The target was the biopolymer transport protein ExbD/TolR from Microseira wollei, possibly a single domain of it.

Target sequence: MTVTIDSQGELAVNRESIGLEALEGAVQKLRKPDQELLIVLNADKAVNHGQVVQVMDKLRRIEGAKLAIATQKP

The starting binder was an antibody Fv: VH: QVQLQQSGAELVRPGTSVKVSCKASGYDSTNVFIEWIKQRPGQGLEWIGVIFIGAGITNYNEKFRVKATLTADKSSSTAYMQLSSLTSDDSAVYFCARGAFHYWGQGTLVTVSA VL: DIVMTQAAPSVPVTPGESVSISCRSSKSVVGSDGITYLFWFLQRPGQSPQVLIYRASTRKSGVPDRFSGSGSGTAFTLRISRVEAEDVGVYYCMQDGETPLTFGSGTRLEIK

A model of the two together, with the target as the first chain:
């Protein structure tokens, strides 16, 4: 699955807009119990460090998940 | 098999700095959050902070934000913690942990002695 | 900061008996997802801490079923039935509901 933070700081999971507090629940709903969970974090260059840290803090609590930081797309 | 291997014990003088390492091994060791925890002898546990090795993104307990600096080397899957301006209060065992605390390193004893 | 309180610094127990260890948080550790971000660790002498229970009541794989966690909101209990000699050590609760992460002061389990 892909978690994005756009240039306006708006958060989405698989292209569906979501609030920061709902992030963990959205990820848990999408995980499949017999499959490895890969989360690709794609943050726009303009996103401030504090927003990235807040998202990271939510994601680090998810057991058995792998997190990858993607380079941003043009 | 997931493992965290920490660097060896350190005996250091007050006012100096020390750098402790925590090497992650096993599958996918570049996509890890490394937590750092302090335990003073006979005392409880304190969370220092966390680093994501893949990008060096950190979050600190504000109590430790000046004392500790967390860094990482992605190519070696190693997290580092540097402790600065050492005092006797910094004498402790320092642990690293991963996988939402499901795996712990063996601990590194740091002794600050005049 | 959320304060984690373990009121008993030690609990003596006779082998084969059951014991409960209490932990209280100064504030709810339940996330918006309904998950209770509470851990129980055991640190045996000379060892690193190890997770016994996470999410307040979920036993880590490989942990004997005589360990159980319960509680919600701000009050939590670790129960150990039929205590064995290998259970000796210090038990810590920890919250990860918000940063900074905080630990209880620990409760030492002692065989009497």
């Amino acid at each position: 699955m892909t978690v994005t933070i756009d240039s306006q700081g708006e958060l989405a999971v698989n292209r569906e807009s979501i609030g920061l507090e709902a992030l963990e629940g959205a990820v848990q709903k999408l995980r499949k119990p017999d499959q490895e969970l890969l989360i690709v974090l794609n943050a726009d260059k303009a996103v401030n460090h504090g927003q990235v840290v807040q998202v990271m803090d939510k994601l680090r609590r998810i057991e058995g998940a792998k997190l990858a930081i993607a380079t941003q797309k043009p | 098999q997931v493992q965290l291997q920490q660097s060896g014990a350190e005996l250091v003088r007050p006012g100096t700095s020390v750098k402790v390492s925590c090497k992650a091994s096993g599958y996918d060791s570049t996509n890890v959050f490394i937590e750092w925890i302090k335990q003073r002898p006979g005392q409880g546990l304190e969370w220092i902070g966390v680093i994501f090795i893949g990008a060096g993104i950190t979050n600190y307990n504000e109590k430790f934000r000046v004392k500790a600096t967390l860094t990482a080397d992605k190519s070696s899957s190693t997290a580092y913690m540097q402790l600065s301006s050492l005092t006797s209060d910094d004498s402790a065992v320092y642990f690293c942990a991963r996988g939402a605390f499901h795996y712990w390193g063996q601990g590194t004893l740091v002794t600050v002695s005049a | 900061d959320i304060v984690m309180t373990q009121a008993a610094p030690s609990v003596p127990v006779t082998p084969g008996e059951s014991v409960s260890i209490s932990c209280r948080s100064s504030k709810s550790v339940v996330g918006s997802d309904g998950i209770t971000y509470l851990f129980w660790f055991l640190q045996r002498p000379g060892q690193s801490p190890q997770v016994l229970i996470y999410r307040a009541s979920t036993r880590k794989s490989g942990v004997p079923d005589r360990f159980s966690g319960s509680g919600s909101g701000t009050a939590f209990t670790l129960r150990i039935s039929r205590v064995e000699a290998e259970d000796v050590g210090v038990y810590y609760c920890m919250q990860d509901g918000e940063t900074p992460l905080t630990f209880g002061s620990g409760t030492r389990l002692e065989i009497k």

The site combined a hydrophobic patch (M56, L67, I69), the neighboring arginines R60 and R61, a helix bearing E24 and Q28, and a strand beginning at K66. Target residues carry no prefix, while H: and L: mark the binder's heavy and light chains, each numbered sequentially. All structures and binding effects here were computed, not measured.

## Candidate 1

The first candidate combined H:F33G, H:H102F, L:G97F and L:L101P. Originally, H:F33 rested against M56, R60 and L67, H:H102 grazed E63, L:G97 hydrogen-bonded to R61 through its backbone, and L:L101 contacted R60. Predicted affinity decreased sharply, and the starting design remained the current lead. No reliable binding pose emerged. Removing the H:F33 ring may have left a cavity, but no edit could be singled out.

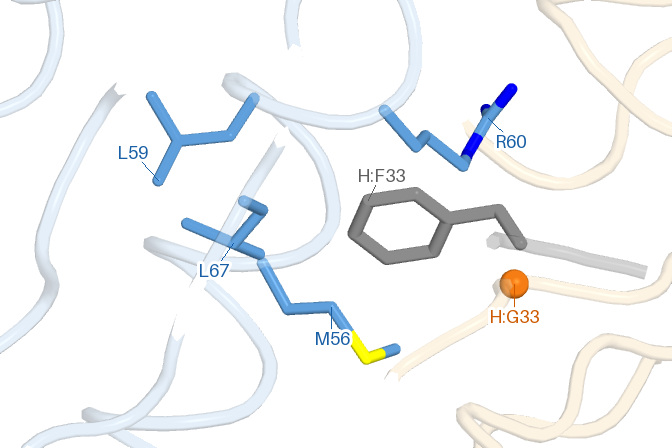
H:F33G overlaid on the earlier pose, with the old side chain gray, the new orange, and target M56, L59, R60 and L67 blue. Each close-up shows one of several predicted models, with close polar atoms joined by dashes; the text counts only contacts that most of the models share.

## Candidate 2

L:T99V replaced a threonine in marginal contact with D57 and R60. Predicted affinity was essentially unchanged, and the edit was not kept. The similarly sized valine brushed the same residues, suggesting that the hydroxyl contributed little in this design.

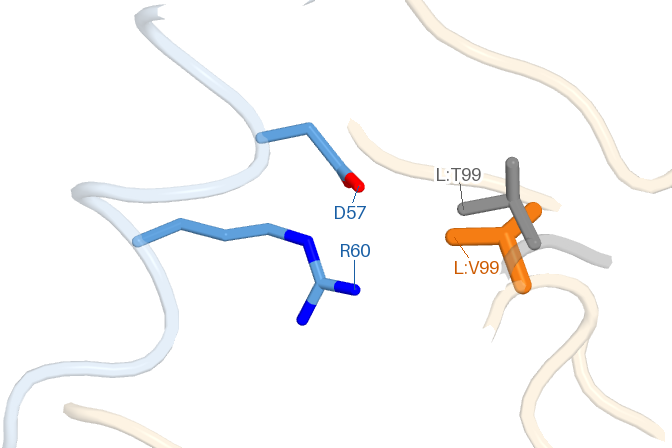
L:T99V beside target D57 and R60.

## Candidate 3

H:F52K altered a ring lying against M56, L67 and I69. The candidate was predicted to bind more weakly and was dropped. It could not be placed with confidence, plausibly because burying lysine's charge against a hydrophobic patch is costly.

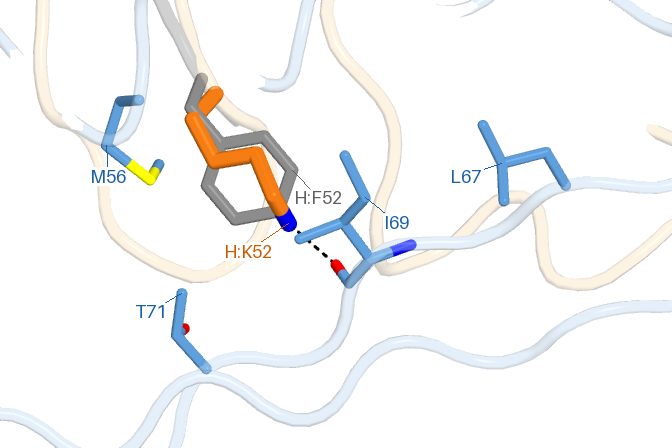
H:F52K with target M56, L67, I69 and T71.

## Candidate 4

H:H102K, L:K60F, L:E98Q and L:T99V changed peripheral residues. H:H102 skimmed E63, L:E98 skimmed R61, L:T99 brushed D57 and R60, and L:K60 had no consistent partner. A large decrease in predicted affinity ruled the set out. The pose was uncertain, and the sparse original contacts did not explain the loss.

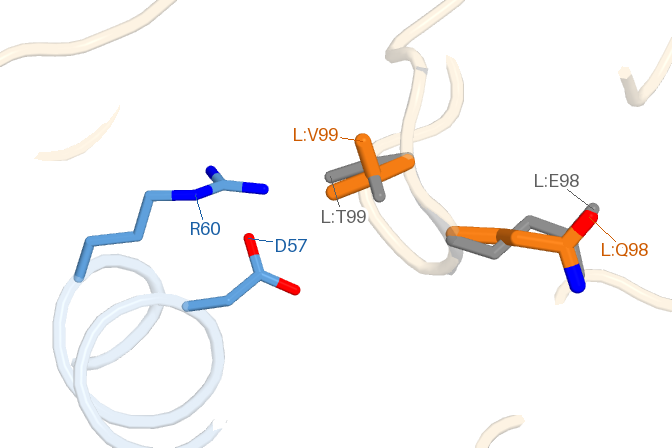
L:T99V and L:E98Q overlaid on the earlier pose, near target D57 and R60.

## Candidate 5

L:D96A removed a carboxylate that formed a salt bridge with R60. The aspartate also lay against R61 and hydrogen-bonded to it through its own backbone. Predicted affinity decreased greatly, so L:D96 stayed. No dependable pose remained, probably because alanine could not balance the charge of the arginines.

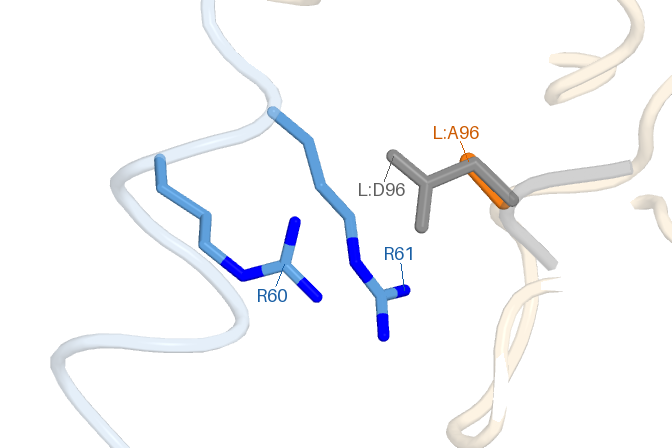
L:D96A beside target R60 and R61.

## Candidate 6

L:L101P, now alone, replaced the CDR-L3 leucine that contacted R60. This candidate was predicted to bind more tightly and became the current lead. Proline only grazed R60, but L:T99 now nestled against D57 and hydrogen-bonded to it, while H:A100 met E63. Proline restricts the backbone, so the benefit may have come from shaping the loop.

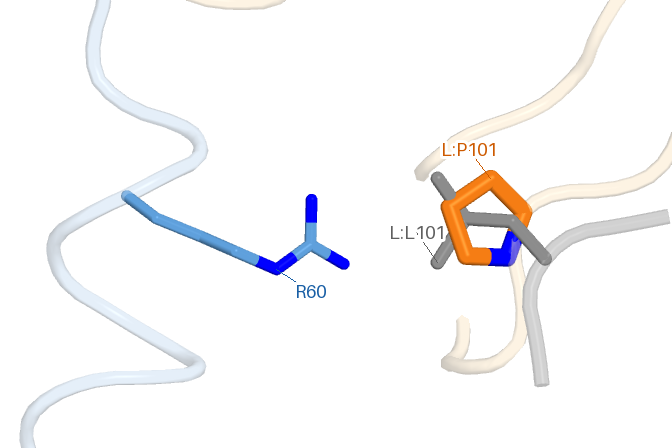
L:L101P beside target R60.

## Candidate 7

Next came H:F33I, L:R55Y, L:D96E and L:T99I. In the current lead, H:F33 contacted M56, R60 and L67. L:R55 paired with E63 near the like-charged R31, L:D96 engaged R60 and R61, and L:T99 hydrogen-bonded to D57 and R60. Predicted affinity decreased steeply, and the edits were discarded. With no trustworthy pose, disruption of the polar network around R60 was only one possible explanation.

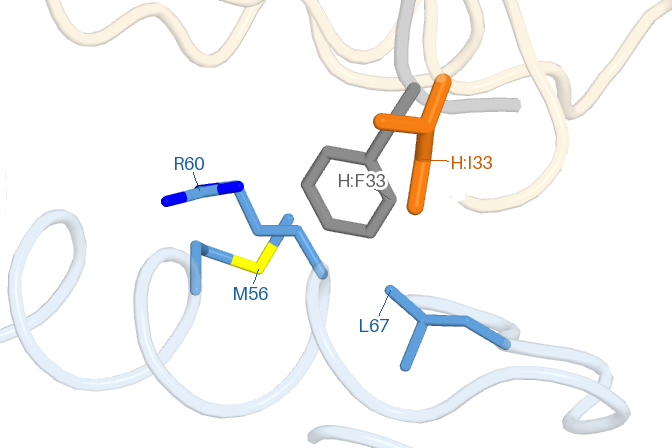
H:F33I overlaid on the earlier pose, with target M56, R60 and L67.

## Candidate 8

This candidate carried H:F33V, H:I57V, L:T99L and L:P101I. H:F33 and H:I57 both lay on M56, the ring also reaching R60 and L67. L:T99 bonded to D57 and R60, and L:P101 grazed R60. The combination was predicted to bind far more weakly and was set aside. Its pose was unresolved, but smaller heavy-chain side chains and the lost hydroxyl could each have contributed.

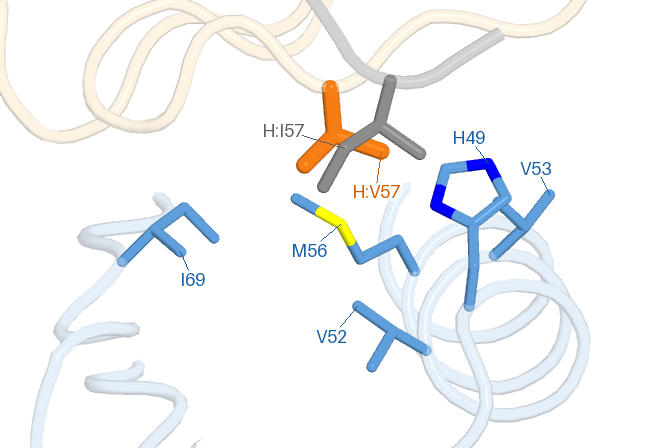
H:I57V among target H49, V52, V53, M56 and I69.

## Candidate 9

H:I57L exchanged the isoleucine on M56 for its isomer. Predicted affinity stayed about level, and the current lead stood. Leucine still reached M56, although H:F52 no longer did. The position apparently tolerated a change in hydrophobic shape.

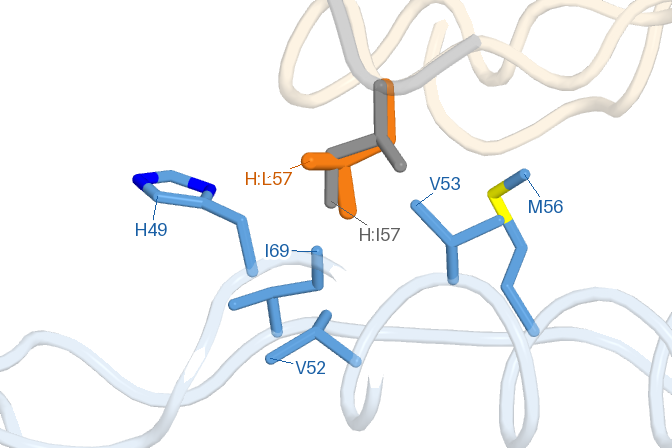
H:I57L among target H49, V52, V53, M56 and I69.

## Candidate 10

L:D33S replaced a CDR-L1 aspartate pressed against Q28 and the likewise negative E24. Predicted affinity increased, and the edit joined L:L101P in the current lead. Serine hydrogen-bonded to E24 through both side chain and backbone while still touching Q28. L:S32 gained hydrogen bonds to E24 and the G25 backbone, and L:Y37 bonded to Q28, though L:D96 sat less snugly against R61. The likely benefit was trading charge repulsion for hydrogen bonding.

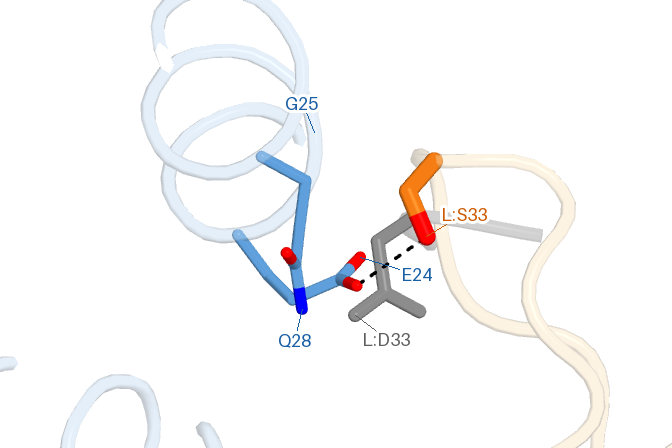
L:D33S with target E24, G25 and Q28.

## Candidate 11

H:N31T, L:G31N, L:Y37I and L:D96E arrived together. H:N31 had lightly touched L67, as L:G31 had E24. L:Y37 bonded to E24 and Q28 and leaned on R61, while L:D96 engaged both arginines. Predicted affinity decreased markedly, and nothing was retained. No convincing pose was found. Losing the tyrosine's bonds or lengthening the acid facing R60 could have been responsible.

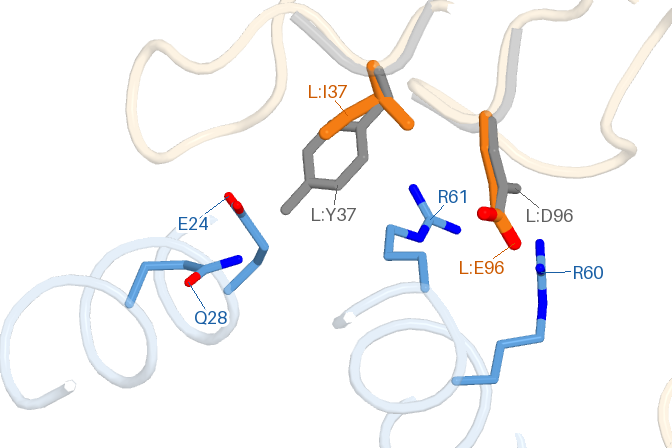
L:D96E and L:Y37I overlaid on the earlier pose, with target E24, Q28, R60 and R61.

## Candidate 12

The edits were H:Y27H, H:F52L, H:G54S and L:R55H. Beforehand, H:Y27 skimmed K66, H:F52 covered M56, L67 and I69, H:G54 had no stable contact, and L:R55 formed a salt bridge with E63 near R31. The candidate was predicted to bind more tightly, and all four edits entered the current lead.

H:H27 hydrogen-bonded to E36 and, through its backbone, to K66. H:L52 retained L67 and I69, H:S54 brushed L67, and L:H55 brushed E63. The H:N31 backbone paired with that of L67, and the H:D28 backbone bonded to K66, although its acid approached E36. H:A100 and L:Y54 lost their close contact with E63. Better engagement of the strand and less repulsion from R31 may have outweighed the lost salt bridge, but no single edit could be credited.

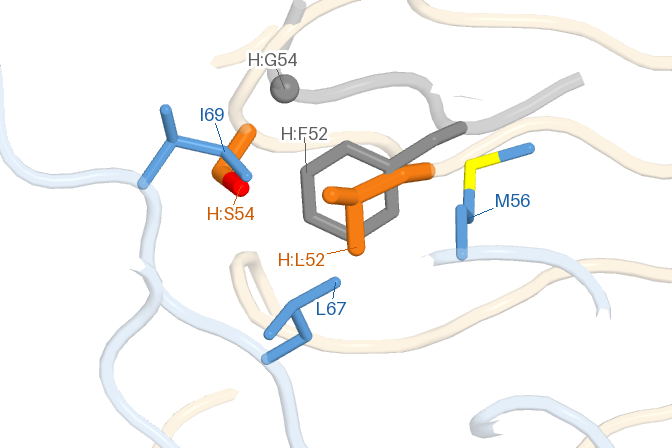
H:F52L and H:G54S with target M56, L67 and I69.

## Candidate 13

L:P101I replaced the proline, which by now sat against R60. Predicted affinity decreased, so proline was retained. Isoleucine also contacted R60, but H:F33 lost L59 and L:S32 lost its bonds to E24. Proline had outperformed both leucine and isoleucine, suggesting that loop geometry mattered more than bulk.

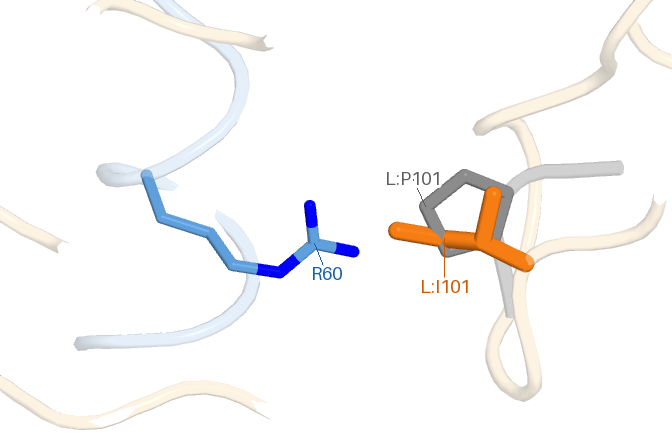
L:P101I beside target R60.

## Candidate 14

H:N31Q lengthened a residue that lay against L67 and A68 and paired with the L67 backbone. The candidate was predicted to bind more weakly and was not adopted. Glutamine preserved the pairing but leaned on K66 instead, and H:D28 lost its backbone bond to K66. The longer side chain may have crowded that lysine.

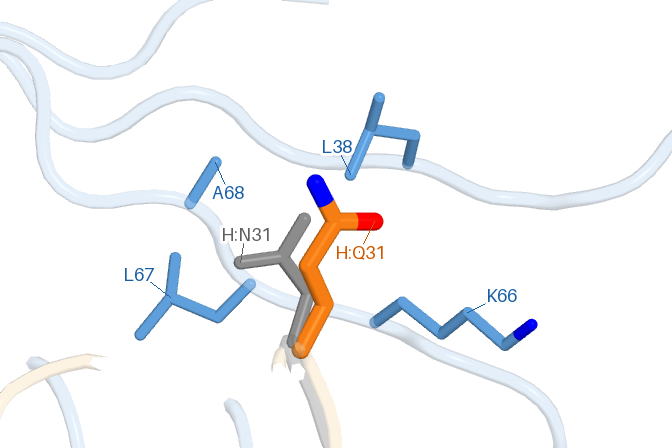
H:N31Q with target L38, K66, L67 and A68.

## Candidate 15

The reversions H:H27Y and L:H55R accompanied H:D28G and L:G97L. H:H27 had bonded to E36 and K66, H:D28 to K66, and L:G97 to R61, while L:H55 grazed E63. Predicted affinity decreased, leaving the current lead in place.

H:Y27 and L:L97 kept their backbone bonds, but the E36 bond vanished, H:G28 hardly reached K66, and L:R55 sat near R31 without a salt bridge to E63. H:N31 gained contact with K66, while L:S32 lost its bonds to E24 and G25. Lost hydrogen bonds and renewed repulsion may both have contributed.

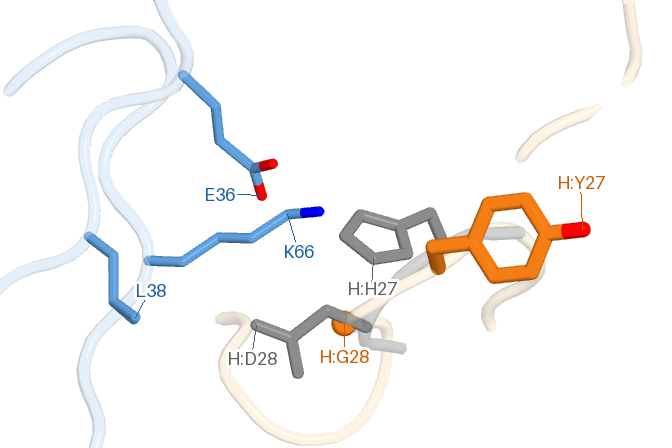
H:D28G and H:H27Y with target E36, L38 and K66.

## The final design

Candidate 12 was the overall best, carrying H:Y27H, H:F52L, H:G54S, L:D33S, L:R55H and L:L101P. It was predicted to bind far more tightly than the start, with a confidently modelled interface.

Final sequences: VH: QVQLQQSGAELVRPGTSVKVSCKASGHDSTNVFIEWIKQRPGQGLEWIGVILISAGITNYNEKFRVKATLTADKSSSTAYMQLSSLTSDDSAVYFCARGAFHYWGQGTLVTVSA VL: DIVMTQAAPSVPVTPGESVSISCRSSKSVVGSSGITYLFWFLQRPGQSPQVLIYHASTRKSGVPDRFSGSGSGTAFTLRISRVEAEDVGVYYCMQDGETPPTFGSGTRLEIK

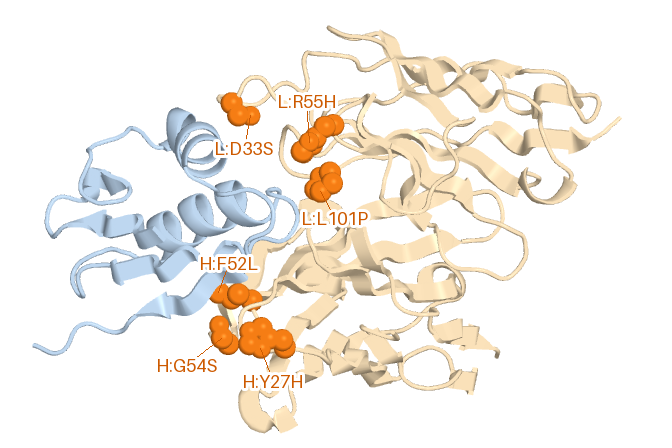
The final complex, with the target pale blue, the binder pale orange, and side chains changed from the start as orange spheres.

Around R60 and R61, the predictions favored acidic partners. L:D96 had the clearest support, while H:E35 also formed a salt bridge but was never varied. Nearby, they favored L:P101, with L:T99 hydrogen-bonding to D57. The hydrophobic patch suited nonpolar side chains: H:F33, phenylalanine or leucine at H:52, and isoleucine or leucine at H:57. Opposite E24 and Q28, neutral hydrogen-bonding residues such as L:S33 and L:Y37 were preferred, while H:H27, H:D28 and H:N31 held the strand. The evidence for H:F33, L:Y37, H:H27 and H:D28 came only from contacts and combined edits.

The predictions argued against an acid facing E24, lysine on the hydrophobic patch, glutamine at H:31, leucine or isoleucine at L:101, and above all removing the L:D96 carboxylate.